The starting design is a 63-residue minibinder modelled against a cupin domain from Pseudonocardia. Its third strand lies along a strand of the target, and both of its helices lean on the surface nearby.

Target sequence: MDGQAASSSFHSRSITVAPGEDRPHDEDEWQGALIVVEAGEIELRCKAGGRRTFRTGAVLWFTGLDLASVHNPGTEPAVFRGITRG

Starting design: MDLEELKRLLSRLRGIPVVSIEARKDGKNTVFFFERSDGKRSEVLVPDPEAVLEFIREWDRAQ

This is the structural model for those sequences.
């Protein structure tokens, strides 16, 4: 059974989205990632055209949202942290 | 879905106490609304809340 202690390590990385920036979303880059909005706000823009804004403190699961981009609609830098299994 | 466990784990993940949590369906997704100890509110969009809960549980054990 390949039950490595998969919970033994996690990796995180922070992304800064400049005010007004529209960061194209790459599903492979963020597969399985839990996202925490640490500063500012981000607007998730879905391929189907939906948009929703999340502020500091929000927790998101990017997998399965079918995102086109992550946009910063605010005037301050937005920071989100992605947490993935190692 | 154990919302009290989710609330506790989210408080640890964020480092800020979450005092209440409410879940609503939004199409095929679940949206959680948080109230912080300072009275401010946040939203979480979770297409698979059981997967998210399990992920945070595993993360918490690894800390």
């Amino acid at each position: 059974m390949d039950g490595q202690a998969a919970s033994s390590s996690f990796h995180s990385r922070s992304i800064t989205v400049a005010p007004g920036e529209d960061r194209p979303h790459d599903e492979d880059e963020w597969q399985g990632a839990l996202i925490v909005v640490e500063a500012g706000e981000i607007e998730l823009r879905c391929k189907a055209g939906g948009r929703r804004t999340f502020r500091t403190g929000a927790v998101l699961w990017f997998t399965g949202l079918d995102l086109a981009s992550v946009h910063n609609p605010g005037t301050e830098p937005a920071v989100f942290r992605g947490i993935t299994r190692g | 879905m154990d919302l009290e466990e989710l609330k506790r784990l989210l408080s640890r993940l964020r480092g800020i106490p979450v005092v209440s949590i409410e879940a609503r369906k939004d199409g095929k997704n679940t949206v959680f609304f948080f109230e912080r100890s300072d009275g401010k509110r946040s939203e979480v969009l979770v297409p698979d809340p059981e997967a998210v809960l399990e992920f945070i549980r595993e993360w918490d054990r690894a800390q």

The second helix covers a largely hydrophobic patch around target F10, L34 and W61, while binder D26 forms a salt bridge with target R52. All structures and binding effects here are computed, with no experimental measurements behind them. Each mutant is built on the best design so far, called the reference, and compared with it. Residues belong to the binder unless marked as the target's.

## Mutant 1

Q: V44, in strand 3, rests against target A58 and V59. If V44L were the only difference from the starting design, would binding remain the same?

A: No, it is predicted to increase greatly, and this mutant becomes the reference. L44 keeps target V59, although L10 slips off it. L45 gains a backbone hydrogen bond to target V59 and contact with target L60, and L13 reaches target L34. The longer side chain may seat the paired strands better.

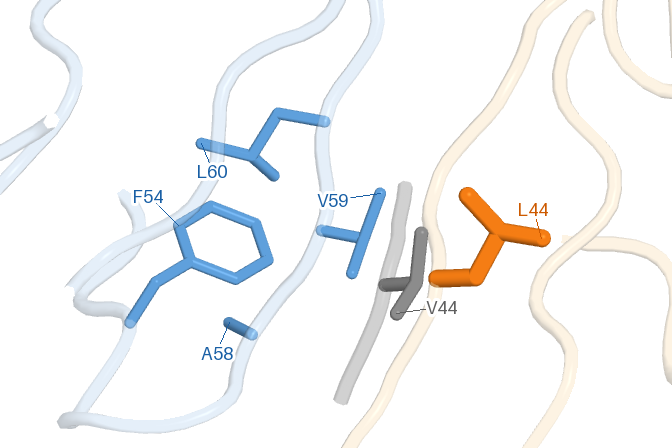
V44L beside target F54, A58, V59 and L60, with the old side chain gray, the new one orange and target residues blue. Throughout, dashed lines are the polar contacts of just the one model drawn; the text follows the consensus of the predictions, so the two can differ.

## Mutant 2

Q: N29 grazes target L65, E43 meets target F54 and forms a salt bridge with target R52, and L45 contacts target F54, L60 and L65. Suppose N29R, E43A and L45V were present. Would this become a poorer binder?

A: Yes, a poorer one, by prediction. R29 stays peripheral, A43 keeps only its backbone hydrogen bond, and V45 falls short of target L65. Trimming the strand's side chains probably costs binding, though no single substitution can be blamed.

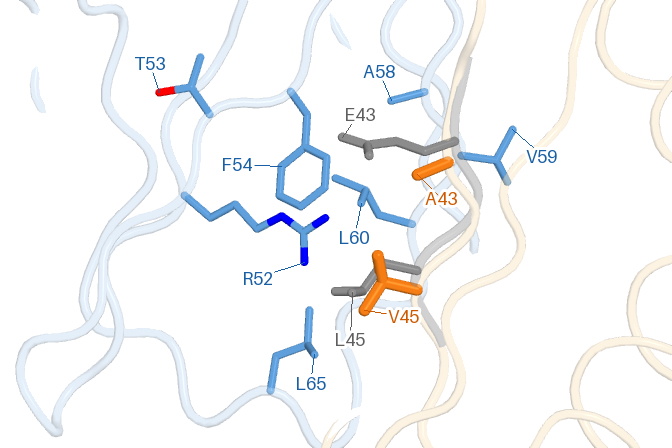
L45V and E43A near target R52, F54, V59, L60 and L65.

## Mutant 3

Q: V46, in strand 3, sits against target W61. Could you check whether V46L gives the target a stronger partner than the reference?

A: No, a much weaker one is predicted. L46 hardly meets target W61, and L45 loses both its backbone bond to that residue and its contact with target L60. Leucine may be too long here for the strands to close up.

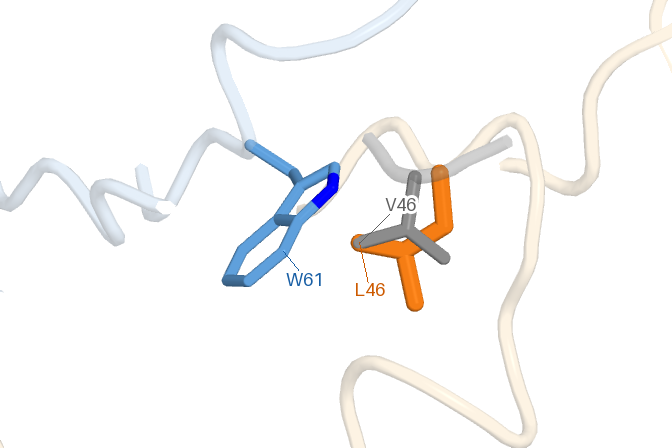
V46L next to target W61.

## Mutant 4

Q: D26 pairs with target R52, F33 in strand 2 has no lasting target contact, and I56 in helix 2 leans on target L34. If we swap in D26E, F33Y and I56L, does the binder hold on any differently?

A: Yes, it is predicted to hold on better, and all three substitutions enter the reference. E26 keeps the salt bridge, Y33 adds a hydrogen bond to target R52, and L56 only brushes target L34. The new hydroxyl is a plausible contributor, but its effect is not isolated.

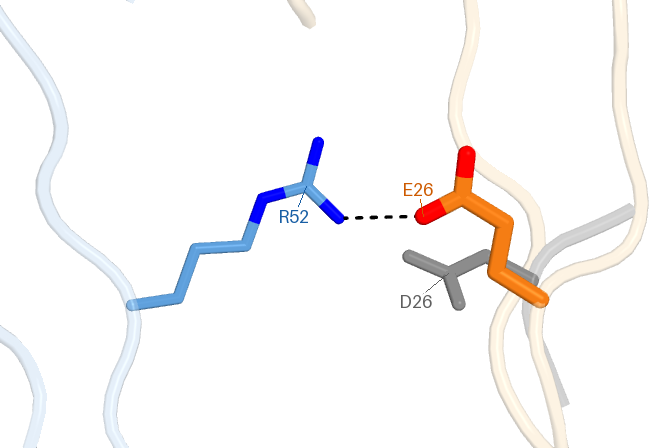
D26E beside target R52.

## Mutant 5

Q: F55, in helix 2, nestles among target F10, L34, W61, I83, T84 and R85. How would binding shift if the binder took on F55L?

A: It would be expected to weaken sharply. L55 no longer reaches target I83 or T84. Leucine is hydrophobic too, but apparently cannot span this broad patch as the aromatic ring does.

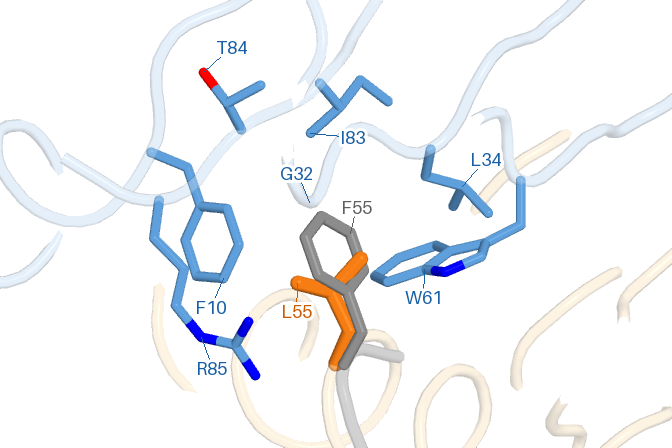
F55L among target F10, L34, W61, I83, T84 and R85.

## Mutant 6

Q: S42, in strand 3, lightly touches target T56, G57 and A58. If S42Y were the only difference from the reference, would binding remain the same?

A: No, predicted binding falls steeply. Y42 hydrogen-bonds to the backbone of target T56 and presses on target G57 and A58, but L13 loses target V36 and R14 loses target G57. The ring may wedge helix 1 away.

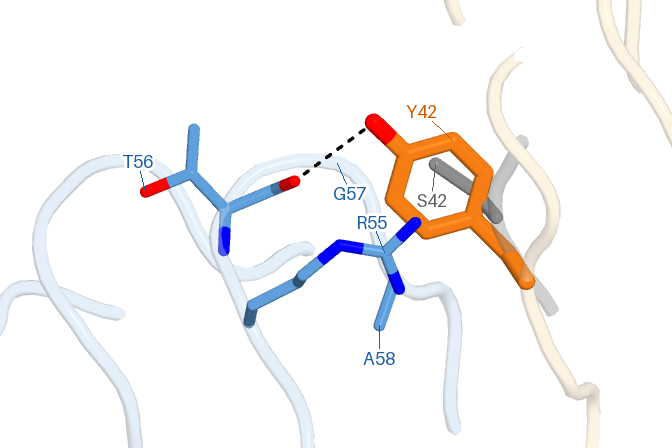
S42Y alongside target R55, T56, G57 and A58.

## Mutant 7

Q: In helix 1, L10 skims target V59 and R14 contacts target V36 and G57, while E43 on strand 3 meets target F54 and V59. Suppose L10P, R14M and E43K were present. Would this become a poorer binder?

A: Yes, a far poorer one is predicted. No reliable bound arrangement emerges, so contacts cannot explain the result. Proline could disrupt the helix, and lysine could repel target R52.

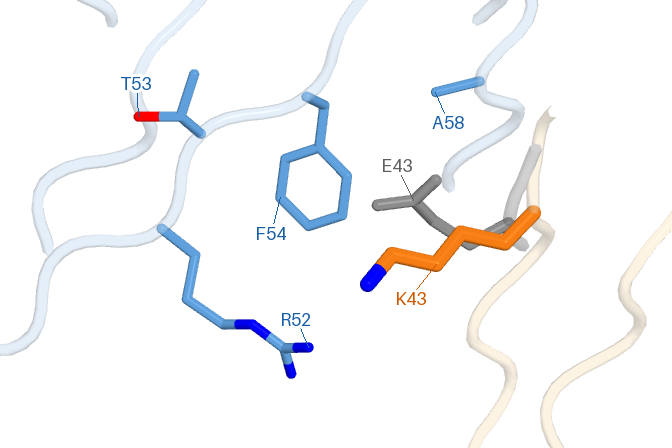
E43K near target R52, T53, F54 and A58.

## Mutant 8

Q: K28 grazes target G64, F34 grazes target G57 and V59, and L45 lies against target F54, L60 and L65. Could you check whether K28I, F34V and L45R give the target a stronger partner?

A: No, the computed partner is much weaker. I28 and V34 make no lasting contact. R45 brings positive charge close to target R52, which loses its links to E26 and Y33. Repulsion is a likely factor, though the other substitutions may contribute.

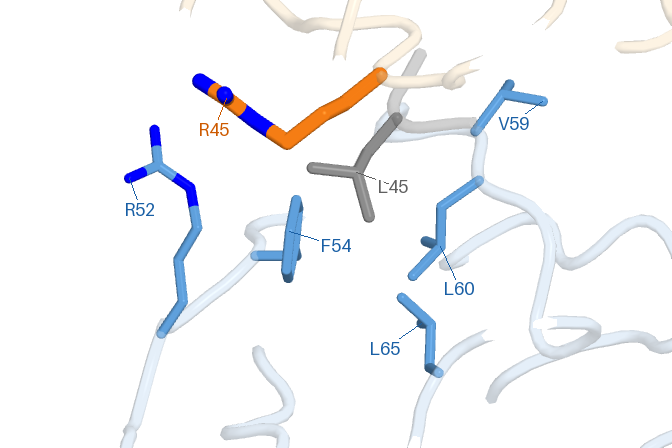
L45R among target R52, F54, V59, L60 and L65.

## Mutant 9

Q: Besides its hydrophobic contacts, L45 makes backbone hydrogen bonds with target V59 and W61. If we swap in L45K alone, does the binder hold on any differently?

A: Yes, it loses much of its predicted hold. K45 has no stable contact, and E26 and Y33 again let go of target R52. A positive charge seems ill suited to a hydrophobic site bordered by arginine.

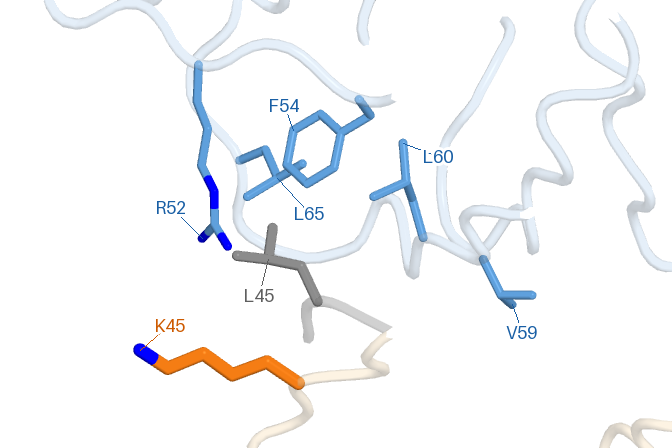
L45K with target R52, F54, V59, L60 and L65.

## Mutant 10

Q: F34 sits at the fringe by target G57 and V59, L45 covers target F54, L60 and L65, and F55 fills the patch around target W61. How would binding shift with F34R, L45Y and F55G?

A: It is predicted to weaken greatly, with no dependable placement from which to read contacts. Glycine removes the central ring and may destabilize helix 2, but the three effects cannot be separated.

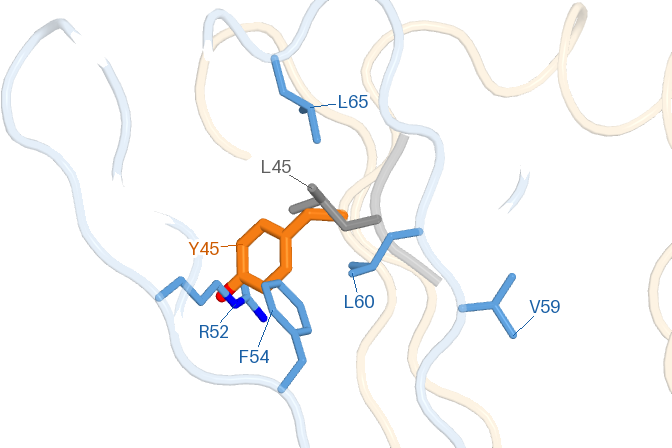
L45Y, with the mutant laid onto the earlier design's pose, near target R52, F54, L60 and L65.

## Mutant 11

Q: V52, in helix 2, touches target W61. If V52I were the only change, would binding remain the same?

A: No, it is predicted to decrease. I52 keeps target W61 and adds target L34, but L45 loses target L60. The extra carbon may crowd an already filled space and disturb the neighbouring strand.

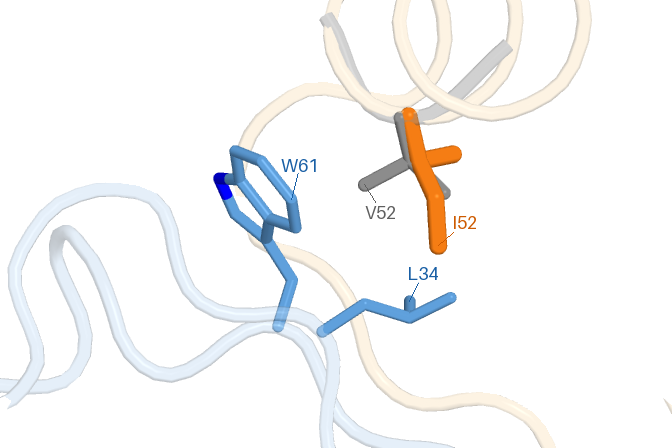
V52I beside target L34 and W61.

## Mutant 12

Q: V46 offers target W61 a compact, nonpolar side chain. Suppose V46N were present. Would this become a poorer binder?

A: Yes, a poorer one in the prediction. N46 makes no persistent contact, although A51 now meets target W61. Asparagine, like leucine, branches farther from the backbone than valine and may fit awkwardly.

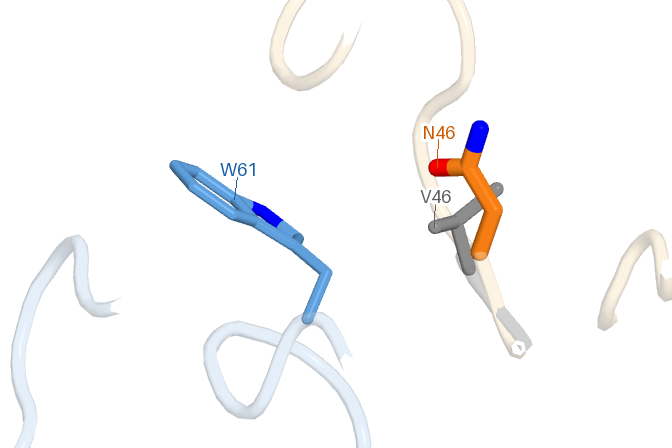
V46N next to target W61.

## Mutant 13

Q: The small S42 only skirts target T56, G57 and A58. Could you check whether S42I gives the target a stronger partner than the reference?

A: No, a far weaker one is expected. I42 presses against target G57 and A58, while L13 loses target V36 and V59 and R14 loses target G57. As with tyrosine, added bulk seems to buy local contact at the expense of helix 1.

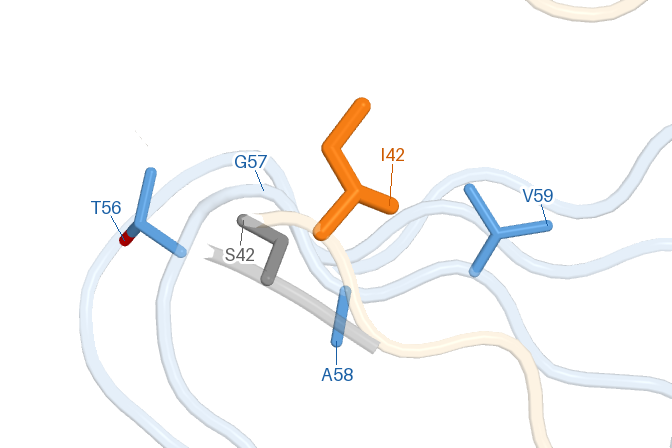
S42I alongside target T56, G57, A58 and V59.

## Mutant 14

Q: P47, in the loop after strand 3, contacts target W61, G64 and L65. If we swap in P47L, does the binder hold on any differently?

A: Yes, its modelled hold improves, and this mutant becomes the reference. L47 retains only target G64, and R14 loses target G57, so the contacts do not explain the gain. Removing proline's backbone constraint may let the loop relax.

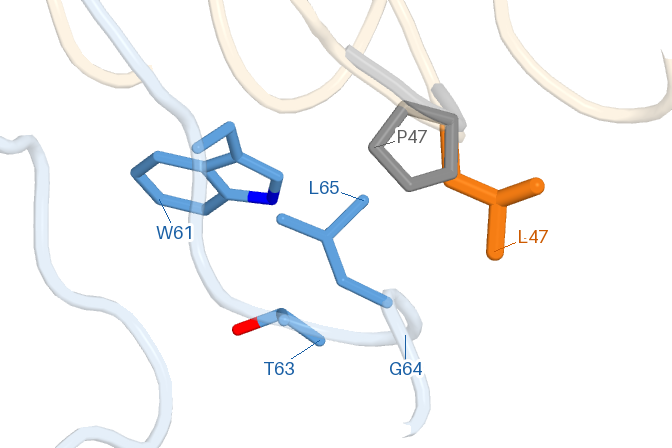
P47L near target W61, T63, G64 and L65.

## Mutant 15

Q: W59, late in helix 2, rests on target F10. How would binding shift if the binder took on W59I?

A: It would be expected to weaken greatly. I59 still touches target F10, while L13 loses target V36 and S42 gains a hydrogen bond to the backbone of target G57. A branched aliphatic chain probably covers the target's phenyl ring less well than a broad aromatic one.

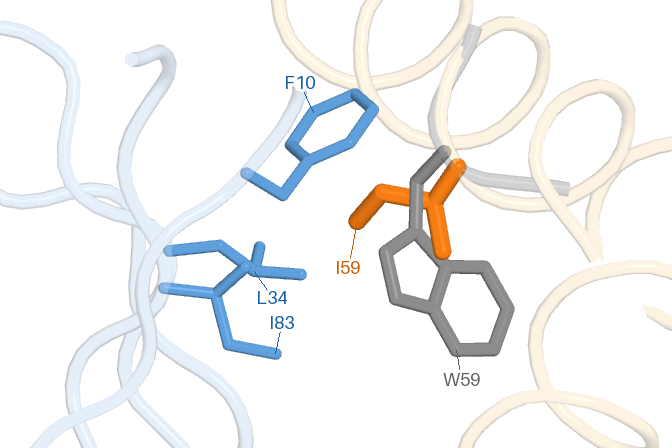
W59I with target F10, L34 and I83.

## Mutant 16

Q: R14 contacts target V36, E43 lies against target F54 and A58, and F55 occupies the patch around target L34 and W61. If R14K, E43Q and F55M were the only differences, would binding remain the same?

A: No, a large decrease is predicted. K14 hydrogen-bonds to the backbone of target G57 and Q43 to target R52, but M55 misses target L34 and T84. Losing the ring is a likely cause, given F55L, though methionine is not tested alone.

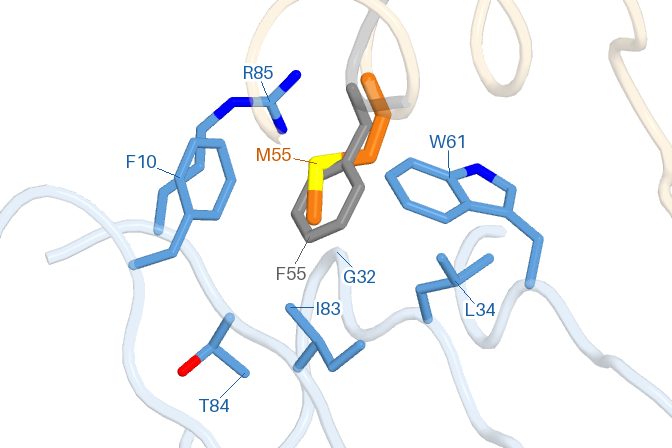
F55M among target F10, L34, W61, I83, T84 and R85.

## Mutant 17

Q: V46, now followed by L47, still sits against target W61. Suppose V46S were present. Would this become a poorer binder?

A: No, it is predicted to be a better one, and it becomes the reference. S46 keeps target W61, L47 gains target L65, and L45 trades target L60 for target R52. Since leucine and asparagine both fare worse than valine, compactness may matter more here than hydrophobicity, although those mutants still have P47.

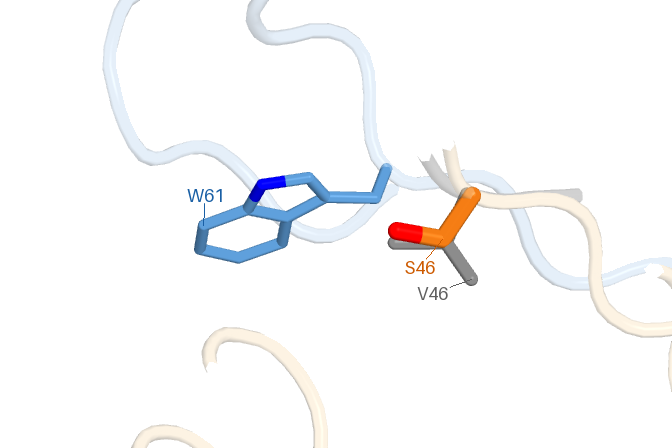
V46S next to target W61.

## Mutant 18

Q: The indole of W59 meets target F10. Could you check whether W59Y gives the target a stronger partner?

A: No, the prediction is for a roughly equivalent one, so the reference keeps W59. Y59 contacts target F10 and I83, while L13 loses target V36 and L56 loses target L34. Another aromatic ring can apparently stand in where isoleucine cannot.

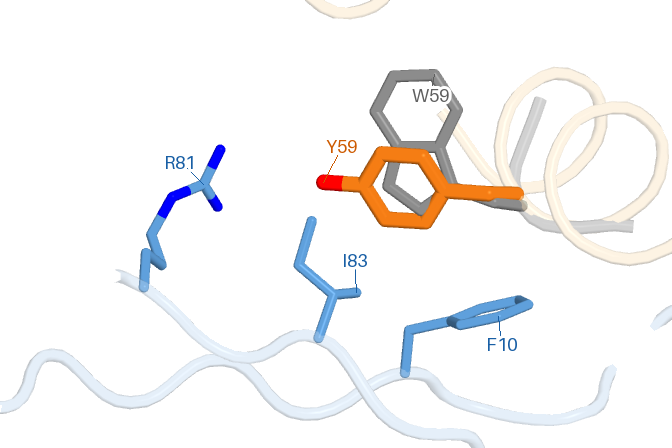
W59Y near target F10, R81 and I83.

## Mutant 19

Q: V31, in strand 2, just reaches target R52. If we swap in V31I, does the binder hold on any differently?

A: Not really; predicted binding is about the same, and the reference stands. I31 remains marginal. Target R52 gains a salt bridge with E43 but loses its hydrogen bond with Y33, and L45 moves back to target L60. These exchanges may cancel out.

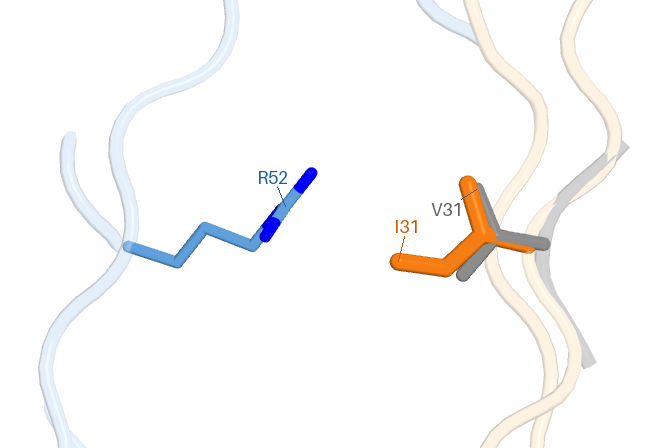
V31I beside target R52.

## The best design and what the target wants

Mutant 17 ranks highest, with a confidently modelled interface and far better predicted binding than the start. It carries D26E, F33Y, V44L, V46S, P47L and I56L.

Final sequence: MDLEELKRLLSRLRGIPVVSIEARKEGKNTVFYFERSDGKRSELLSLDPEAVLEFLREWDRAQ

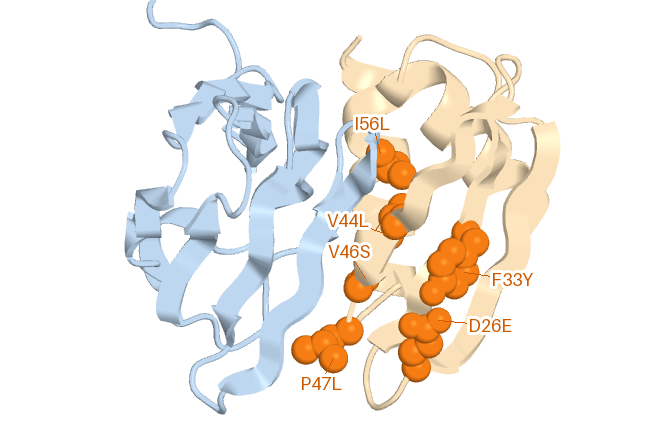
The whole final complex, with the target pale blue, the binder pale orange and side chains that differ from the start as orange spheres.

The predictions favor a binder strand that pairs its backbone with target V59 and W61. Leucine suits position 44, against target V59, and position 45, against target F54 and L65. Positions 42 and 46 do best with a small side chain such as serine, and leucine is preferred to proline at 47.

In helix 2, they favor phenylalanine at 55 across the patch around target L34, W61 and I83, an aromatic ring at 59 against target F10, and valine over isoleucine at 52. L13 adds hydrophobic contact from helix 1, while E26 and Y33 give target R52 an acidic partner and a hydrogen bond.

The changes to avoid, by these predictions, are positive charge at 45, bulk at 42 or 46, and loss of the rings at 55 and 59. A larger side chain that adds local contact can still lower predicted binding, probably because it unseats the rest of the interface.